Student: A tryptophan on a helix stands out in this site on a bacterial GIY-YIG domain-containing protein. How does the nanobody meet it?

The target sequence is: MHRTFCVYIMASRRNGTLYIGVTNDIVRRAWEHREGAVEGFTRKHGIGHLVWFEVHDNIDAAITREKLIKEWQRAWKGRLIEETNPDWRDLWWDLTDQR

The starting nanobody, numbered sequentially along its chain, is: QLQLVESGGGLVQAGGSLRLSCTASGSYNLAGWFRQGPGKEREFVAYILRSNGNTYYADSVKGRFTISRDNAKNTLYLQMNSLKSEDTAVYYCAAATRRRPRANVWGKGTRVTVSS

Co-folded model of the target and the binder:
Amino acid sequence: MHRTFCVYIMASRRNGTLYIGVTNDIVRRAWEHREGAVEGFTRKHGIGHLVWFEVHDNIDAAITREKLIKEWQRAWKGRLIEETNPDWRDLWWDLTDQR
Amino acid sequence: QLQLVESGGGLVQAGGSLRLSCTASGSYNLAGWFRQGPGKEREFVAYILRSNGNTYYADSVKGRFTISRDNAKNTLYLQMNSLKSEDTAVYYCAAATRRRPRANVWGKGTRVTVSS
Repeated sequence: MHRTFCVYIMASRRNGTLYIGVTNDIVRRAWEHREGAVEGFTRKHGIGHLVWFEVHDNIDAAITREKLIKEWQRAWKGRLIEETNPDWRDLWWDLTDQR
Repeated sequence: QLQLVESGGGLVQAGGSLRLSCTASGSYNLAGWFRQGPGKEREFVAYILRSNGNTYYADSVKGRFTISRDNAKNTLYLQMNSLKSEDTAVYYCAAATRRRPRANVWGKGTRVTVSS
């Protein structure tokens, strides 16, 4: 069975509080974050916008990437987001409109 | 305003089946079900994408529950088979719409009790 994995970044707003994770279903996982149905950190901080993600076909690569990004200084995380999403748009809406 | 109304909850014996309904008063991008059991955090159950009909299920219900929708009635369903006592919860219909990007729309919930 082929599976895809995403490393993703959630944000409370532009230049806001960030959360980094890995999932096998980005639509669901981002929706859970928006609802506070997951970890208290994102619920406590209102972290509900999906601002960046990266697709991997190997779970070990995704976990390695996640751990690396988590250790980055905030400026580096911001640059990573802005390379593909300079306006920090909530990308989740594009995912919910897929064909 | 988009509103969601659930129905179909009730008391059922373990091994039994129940079908929940959720009627929406407007359009949405994605809809699905969450549930909250006694003393537990609310958890995801299933979703369906409006655009392509793709579905996803929580591992705890996969193979037993089926989400579907009737576009003419603007209603989604959760068919729950092989019910277990751990499925006892208040089930909430939820929907996301670009028109209310900061918050989901929630129904009031419908109680499902699975007795042994």

Tutor: That is target W31, touched by binder residues including L30, F34, Y47 and A94. All structures and binding effects here are computed estimates, which only experiments could confirm.

Student: What does the first trial, N to Y at position 29 of the binder, do?

Tutor: It is predicted to be damaging. Asparagine rests against target W93 and hydrogen-bonds to D97. The tyrosine variant has no reliable placement, so its contacts are unknown, and the start remains the working design.

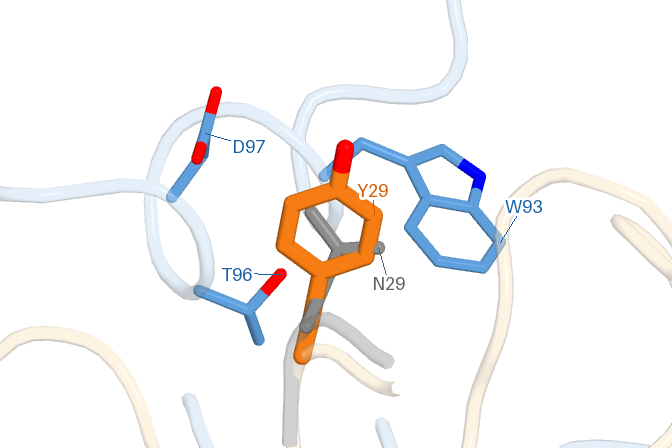
N to Y at position 29 near target W93, T96 and D97, with the old side chain gray, the new one orange and target residues blue. Dashes in these pictures mark polar contacts in a single prediction; the description keeps to bonds found in a majority of the models.

Student: And N to T at position 52?

Tutor: That is predicted to be tolerated, with no gain, so asparagine stays. Both residues touch target R99, and the hydrogen bond simply moves from the backbone of target Q98 to that of R99, although binder S51 loses some contact.

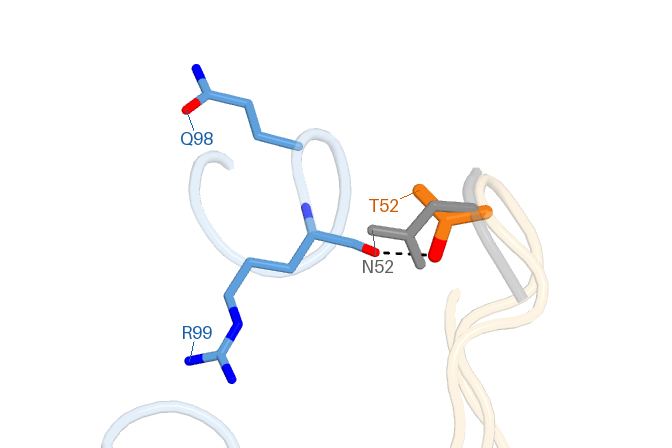
N to T at position 52, beside target Q98 and R99.

Student: What about A to I at position 95?

Tutor: The prediction is neutral, and alanine is retained. Either side chain only grazes target W31, so the extra bulk adds no real packing against it.

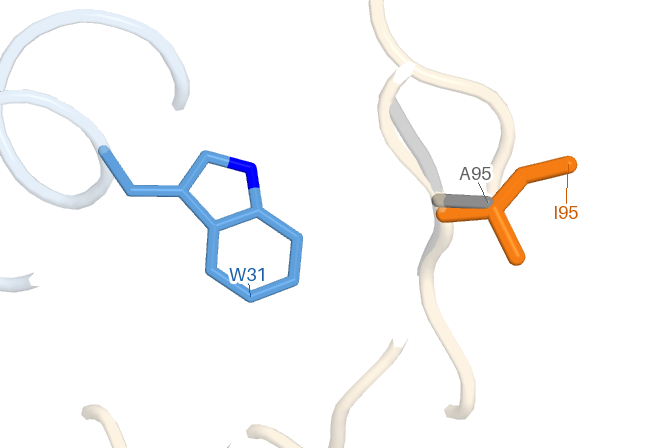
A to I at position 95, with target W31.

Student: How does Y to H at position 47 fare?

Tutor: This mutation is predicted to be damaging. Tyrosine hydrogen-bonds to target D25 and lies against D25, V27, R28 and W31. The histidine variant cannot be placed with confidence, but its smaller ring may fail to span that patch.

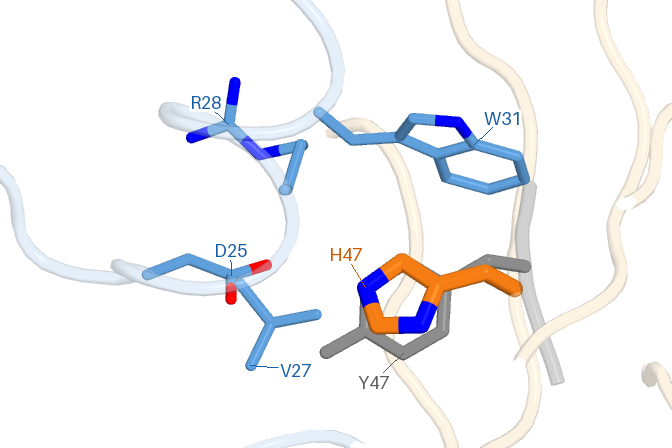
Y to H at position 47, with target D25, V27, R28 and W31.

Student: What happens with L to I at position 30?

Tutor: It is predicted to be advantageous and enters the working design. Isoleucine keeps leucine's contacts with target W31 and W92 and also reaches T96. Branching nearer the backbone probably fills this largely hydrophobic spot better.

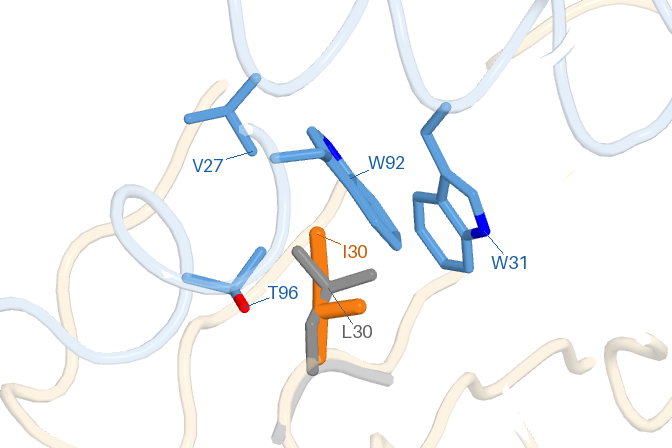
L to I at position 30, among target V27, W31, W92 and T96.

Student: And P to L at position 101?

Tutor: A damaging effect is predicted. Proline sits against target W93, and its backbone hydrogen-bonds to target R34. Leucine makes no lasting contact, and binder R98 loses its bond to the W93 backbone. Proline's rigidity may hold this loop in shape.

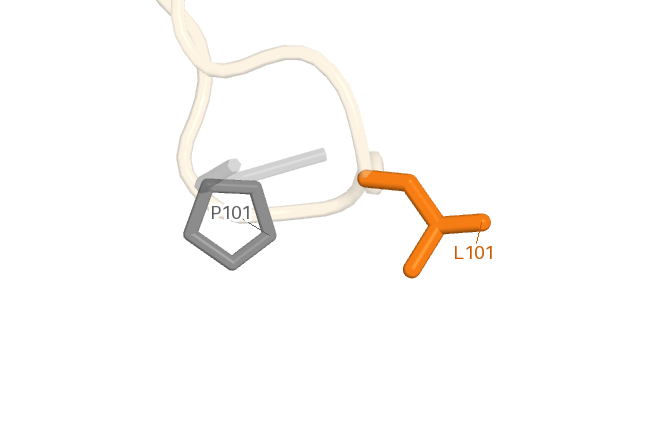
P to L at position 101, with the old binder laid onto the new pose.

Student: What does N to D at position 52 do?

Tutor: It is predicted to be damaging. Asparagine bonds to the backbone of target Q98, which aspartate merely brushes. Asparagine and threonine side chains can both donate a hydrogen bond, so aspartate may suffer because it cannot, or because it brings negative charge toward an acidic stretch.

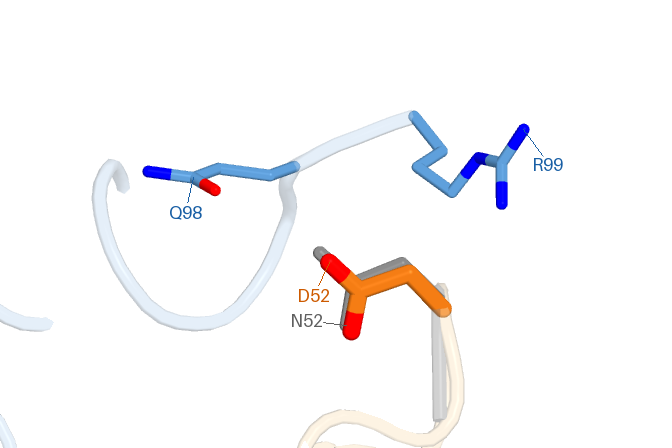
N to D at position 52, near target Q98 and R99.

Student: How about A to R at position 31?

Tutor: That is predicted to be severely damaging. The binder's alanine hardly reaches target W31, and the arginine variant has no dependable pose. There may be no room for a long, charged side chain, though the contacts cannot show this.

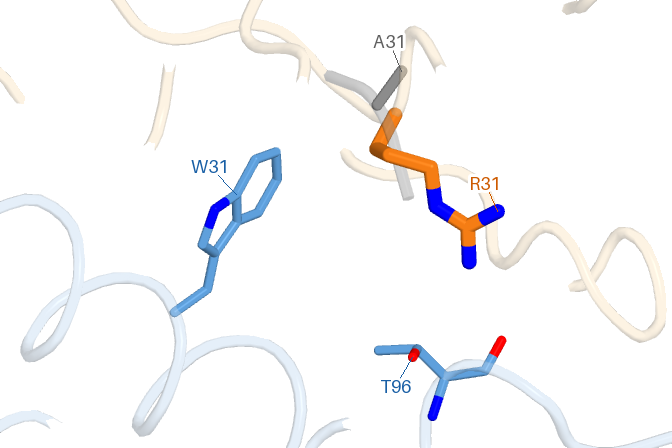
A to R at position 31, with the variant laid onto the earlier design's pose near target W31 and T96.

Student: And N to F at position 104?

Tutor: This too is predicted to be severely damaging. Asparagine touches and hydrogen-bonds to target E35, while phenylalanine leaves the pose uncertain. A bulky ring with no donor plausibly suits that carboxylate poorly.

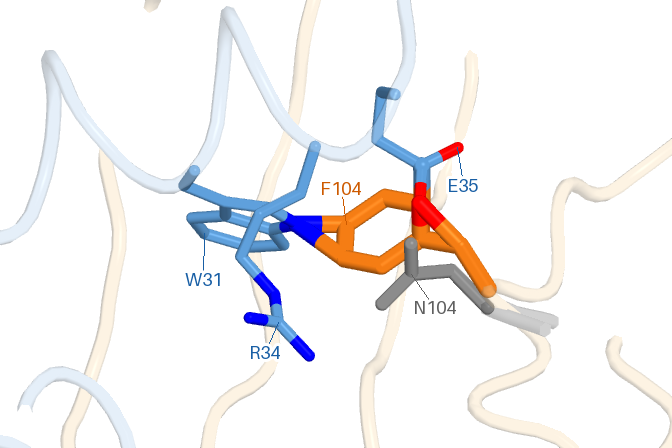
N to F at position 104, with target W31, R34 and E35.

Student: What comes of Y to D at position 56?

Tutor: It is predicted to be tolerated, but is not carried forward. Tyrosine hydrogen-bonds to target N24 and leans on D25 and R28. Aspartate still touches D25 despite their like charges, and a new bond from the backbone of binder Y57 to target R28 may compensate.

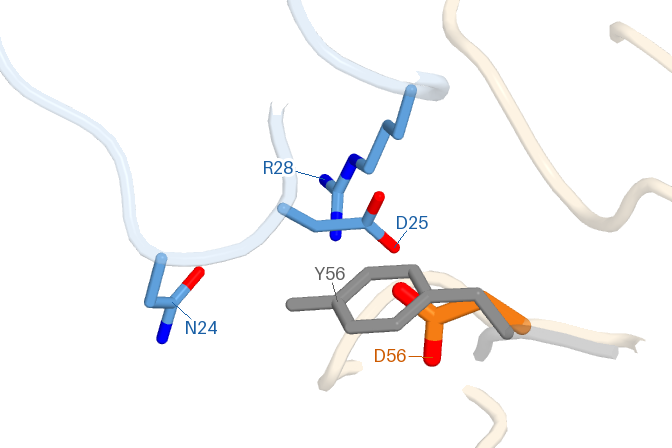
Y to D at position 56, beside target N24, D25 and R28.

Student: What about N to K at position 104?

Tutor: The mutation is predicted to be damaging. Lysine touches target E35 but, despite its opposite charge, loses asparagine's hydrogen bond. Binder R98 and P101 also lose their bonds to target W93 and R34, suggesting that the long side chain displaces the loop.

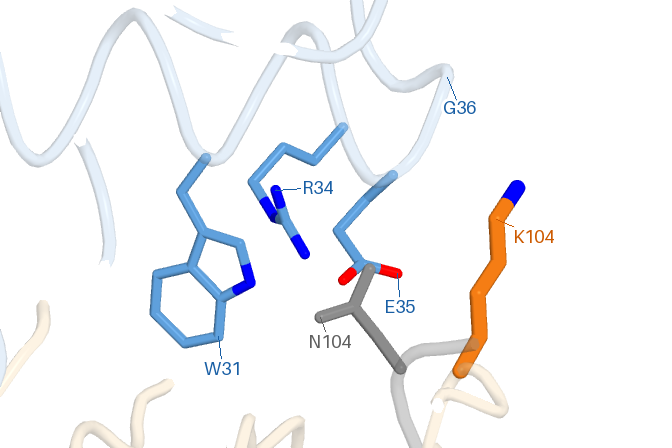
N to K at position 104, near target W31, R34 and E35.

Student: And A to G at position 103?

Tutor: This is predicted to be advantageous, so G103 joins I30 in the working design. Neither alanine nor glycine holds a contact with the target, and binder W106 loses its hydrogen bond to target E35. The contacts do not explain the gain.

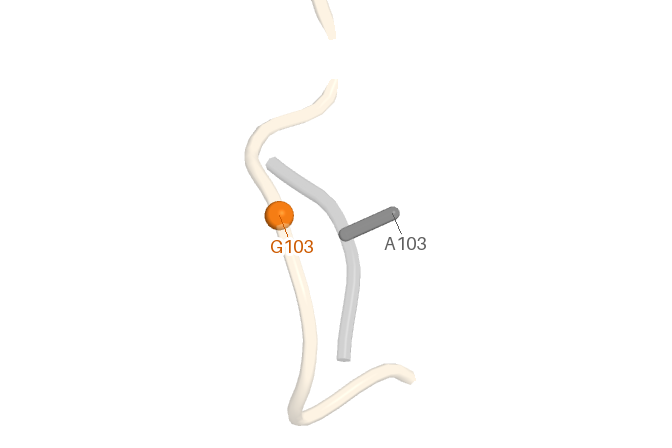
A to G at position 103 of the binder.

Student: How does N to S at position 104 turn out?

Tutor: An advantageous effect is predicted, and serine is carried forward. In the G103 design, asparagine touches and bonds to target W31 alone. Serine hydrogen-bonds to W31 and E35, its backbone also bonds to E35, and binder W106 regains its E35 bond, though binder F44 leaves W31. A small polar group seems to fit where phenylalanine and lysine do not.

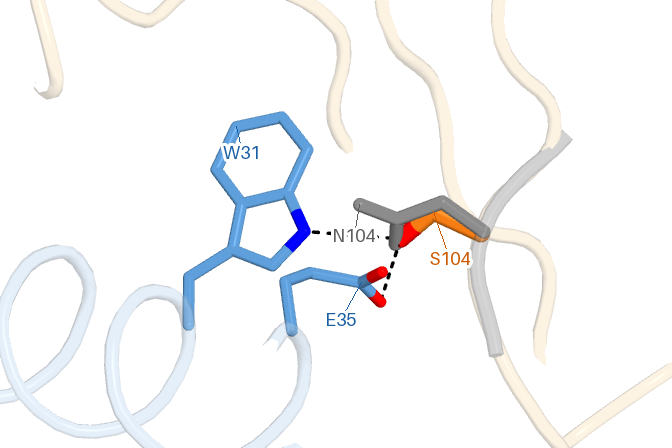
N to S at position 104, with target W31 and E35.

Student: What about A to V at position 96?

Tutor: It is predicted to be severely damaging. Alanine nestles against target W92 and W93, whereas valine meets W31 and W93. Binder R98 loses both its bond to the W93 backbone and its salt bridge to target D94. Even a little added bulk apparently disturbs the fit among these tryptophans.

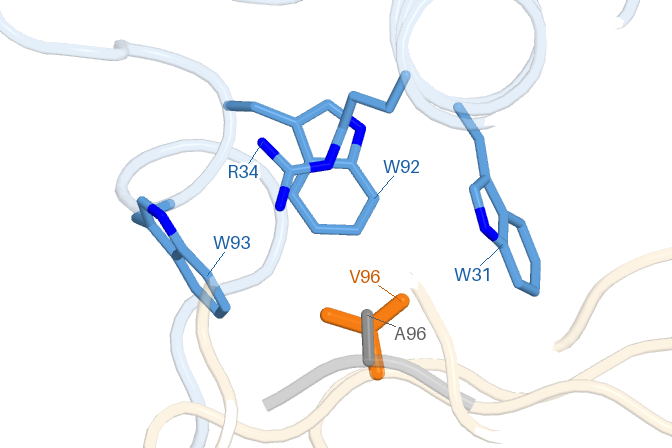
A to V at position 96, among target W31, R34, W92 and W93.

Student: And Y to I at position 47?

Tutor: That trial is predicted to be highly damaging. Isoleucine keeps target R28 and W31 but gives up V27 and D25, hydrogen bond included, and binder Y56 and R98 lose contacts too. Together with histidine, this suggests that the patch calls for tyrosine's reach and hydroxyl.

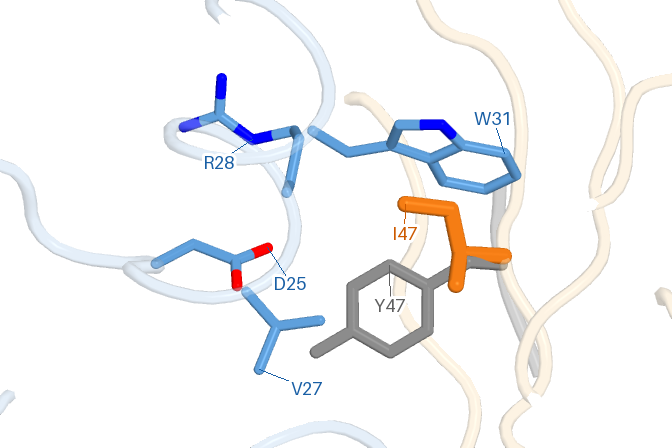
Y to I at position 47, beside target D25, V27, R28 and W31.

Student: What does R to S at position 99 of the binder do?

Tutor: Essentially no change is predicted, and arginine stays. Neither side chain engages the target consistently, which fits that result.

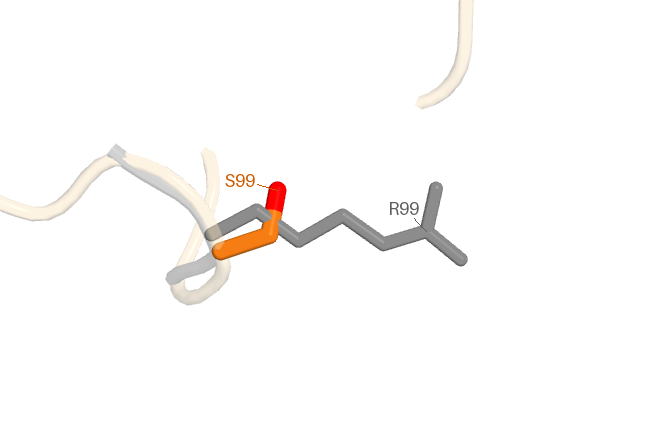
R to S at position 99 of the binder.

Student: How about S to H at position 51?

Tutor: It is predicted to be tolerated, leaving the working design unchanged. Serine touches target D97 and bonds to the Q98 backbone. Histidine touches target D97 and R99 and bonds to R99 instead, apparently an even trade.

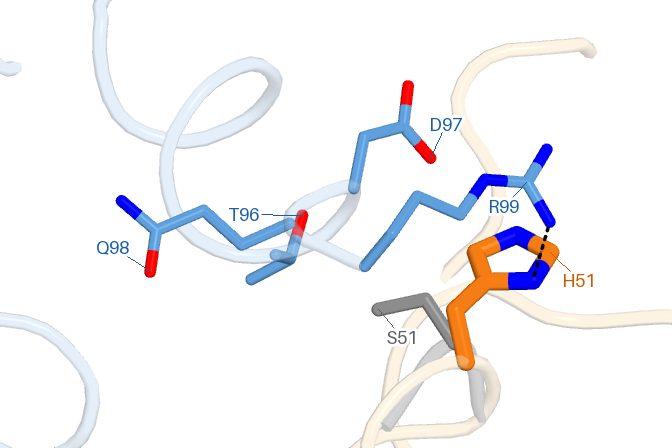
S to H at position 51, along target T96, D97, Q98 and R99.

Student: And S to A at position 51?

Tutor: Alanine is also predicted to be tolerated, and is not adopted. It gives up serine's contacts and rests on target R99, so a hydrogen bond here seems dispensable.

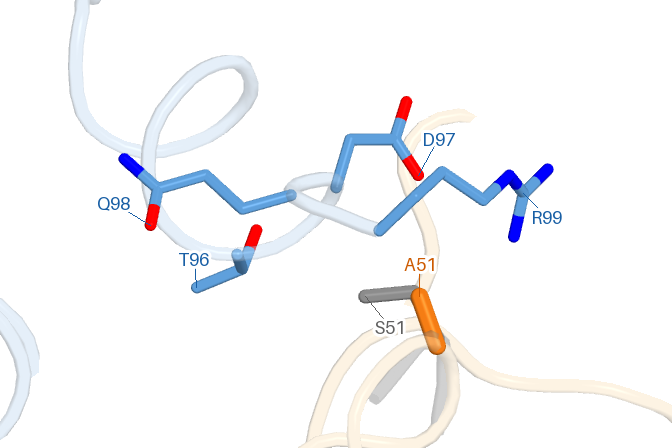
S to A at position 51, near target D97, Q98 and R99.

Student: What happens with Y to K at position 56?

Tutor: The predicted effect is damaging. Lysine keeps only target D25, losing N24 and R28, and binder Y47 no longer presses against D25. Since aspartate is tolerated here, positive charge near target R28 may be the trouble.

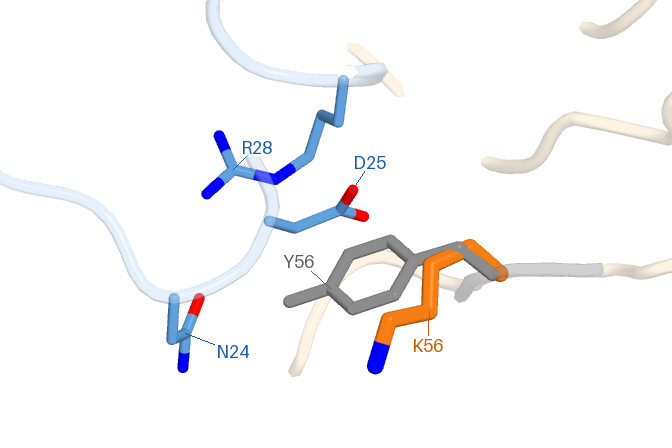
Y to K at position 56, with target N24, D25 and R28.

Student: Which design ranks best overall?

Tutor: The one combining L to I at position 30, A to G at position 103 and N to S at position 104. It is predicted to be far better than the start, with a confidently modelled interface.

Its sequence is: QLQLVESGGGLVQAGGSLRLSCTASGSYNIAGWFRQGPGKEREFVAYILRSNGNTYYADSVKGRFTISRDNAKNTLYLQMNSLKSEDTAVYYCAAATRRRPRGSVWGKGTRVTVSS

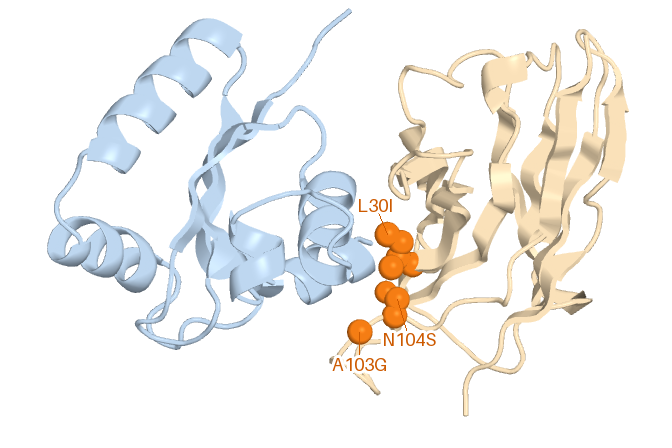
The whole final complex, with the target pale blue, the binder pale orange and side chains that differ from the start as orange spheres.

Student: So what does this target want from a binder?

Tutor: The predictions favor snug hydrophobic packing around target W31, W92 and W93, from binder I30, F34, A94, A96 and P101. They favor tyrosine at position 47 to span target D25 to W31, a small hydrogen-bonding serine at 104 for target W31 and E35, and glycine at 103. Binder R98 adds a modelled salt bridge to target D94, while binder positions 51, 95 and 99 accept the substitutions tried.

They disfavor added bulk at binder positions 29, 31, 96 and 104, aspartate at 52, lysine at 56, and giving up Y47 or P101.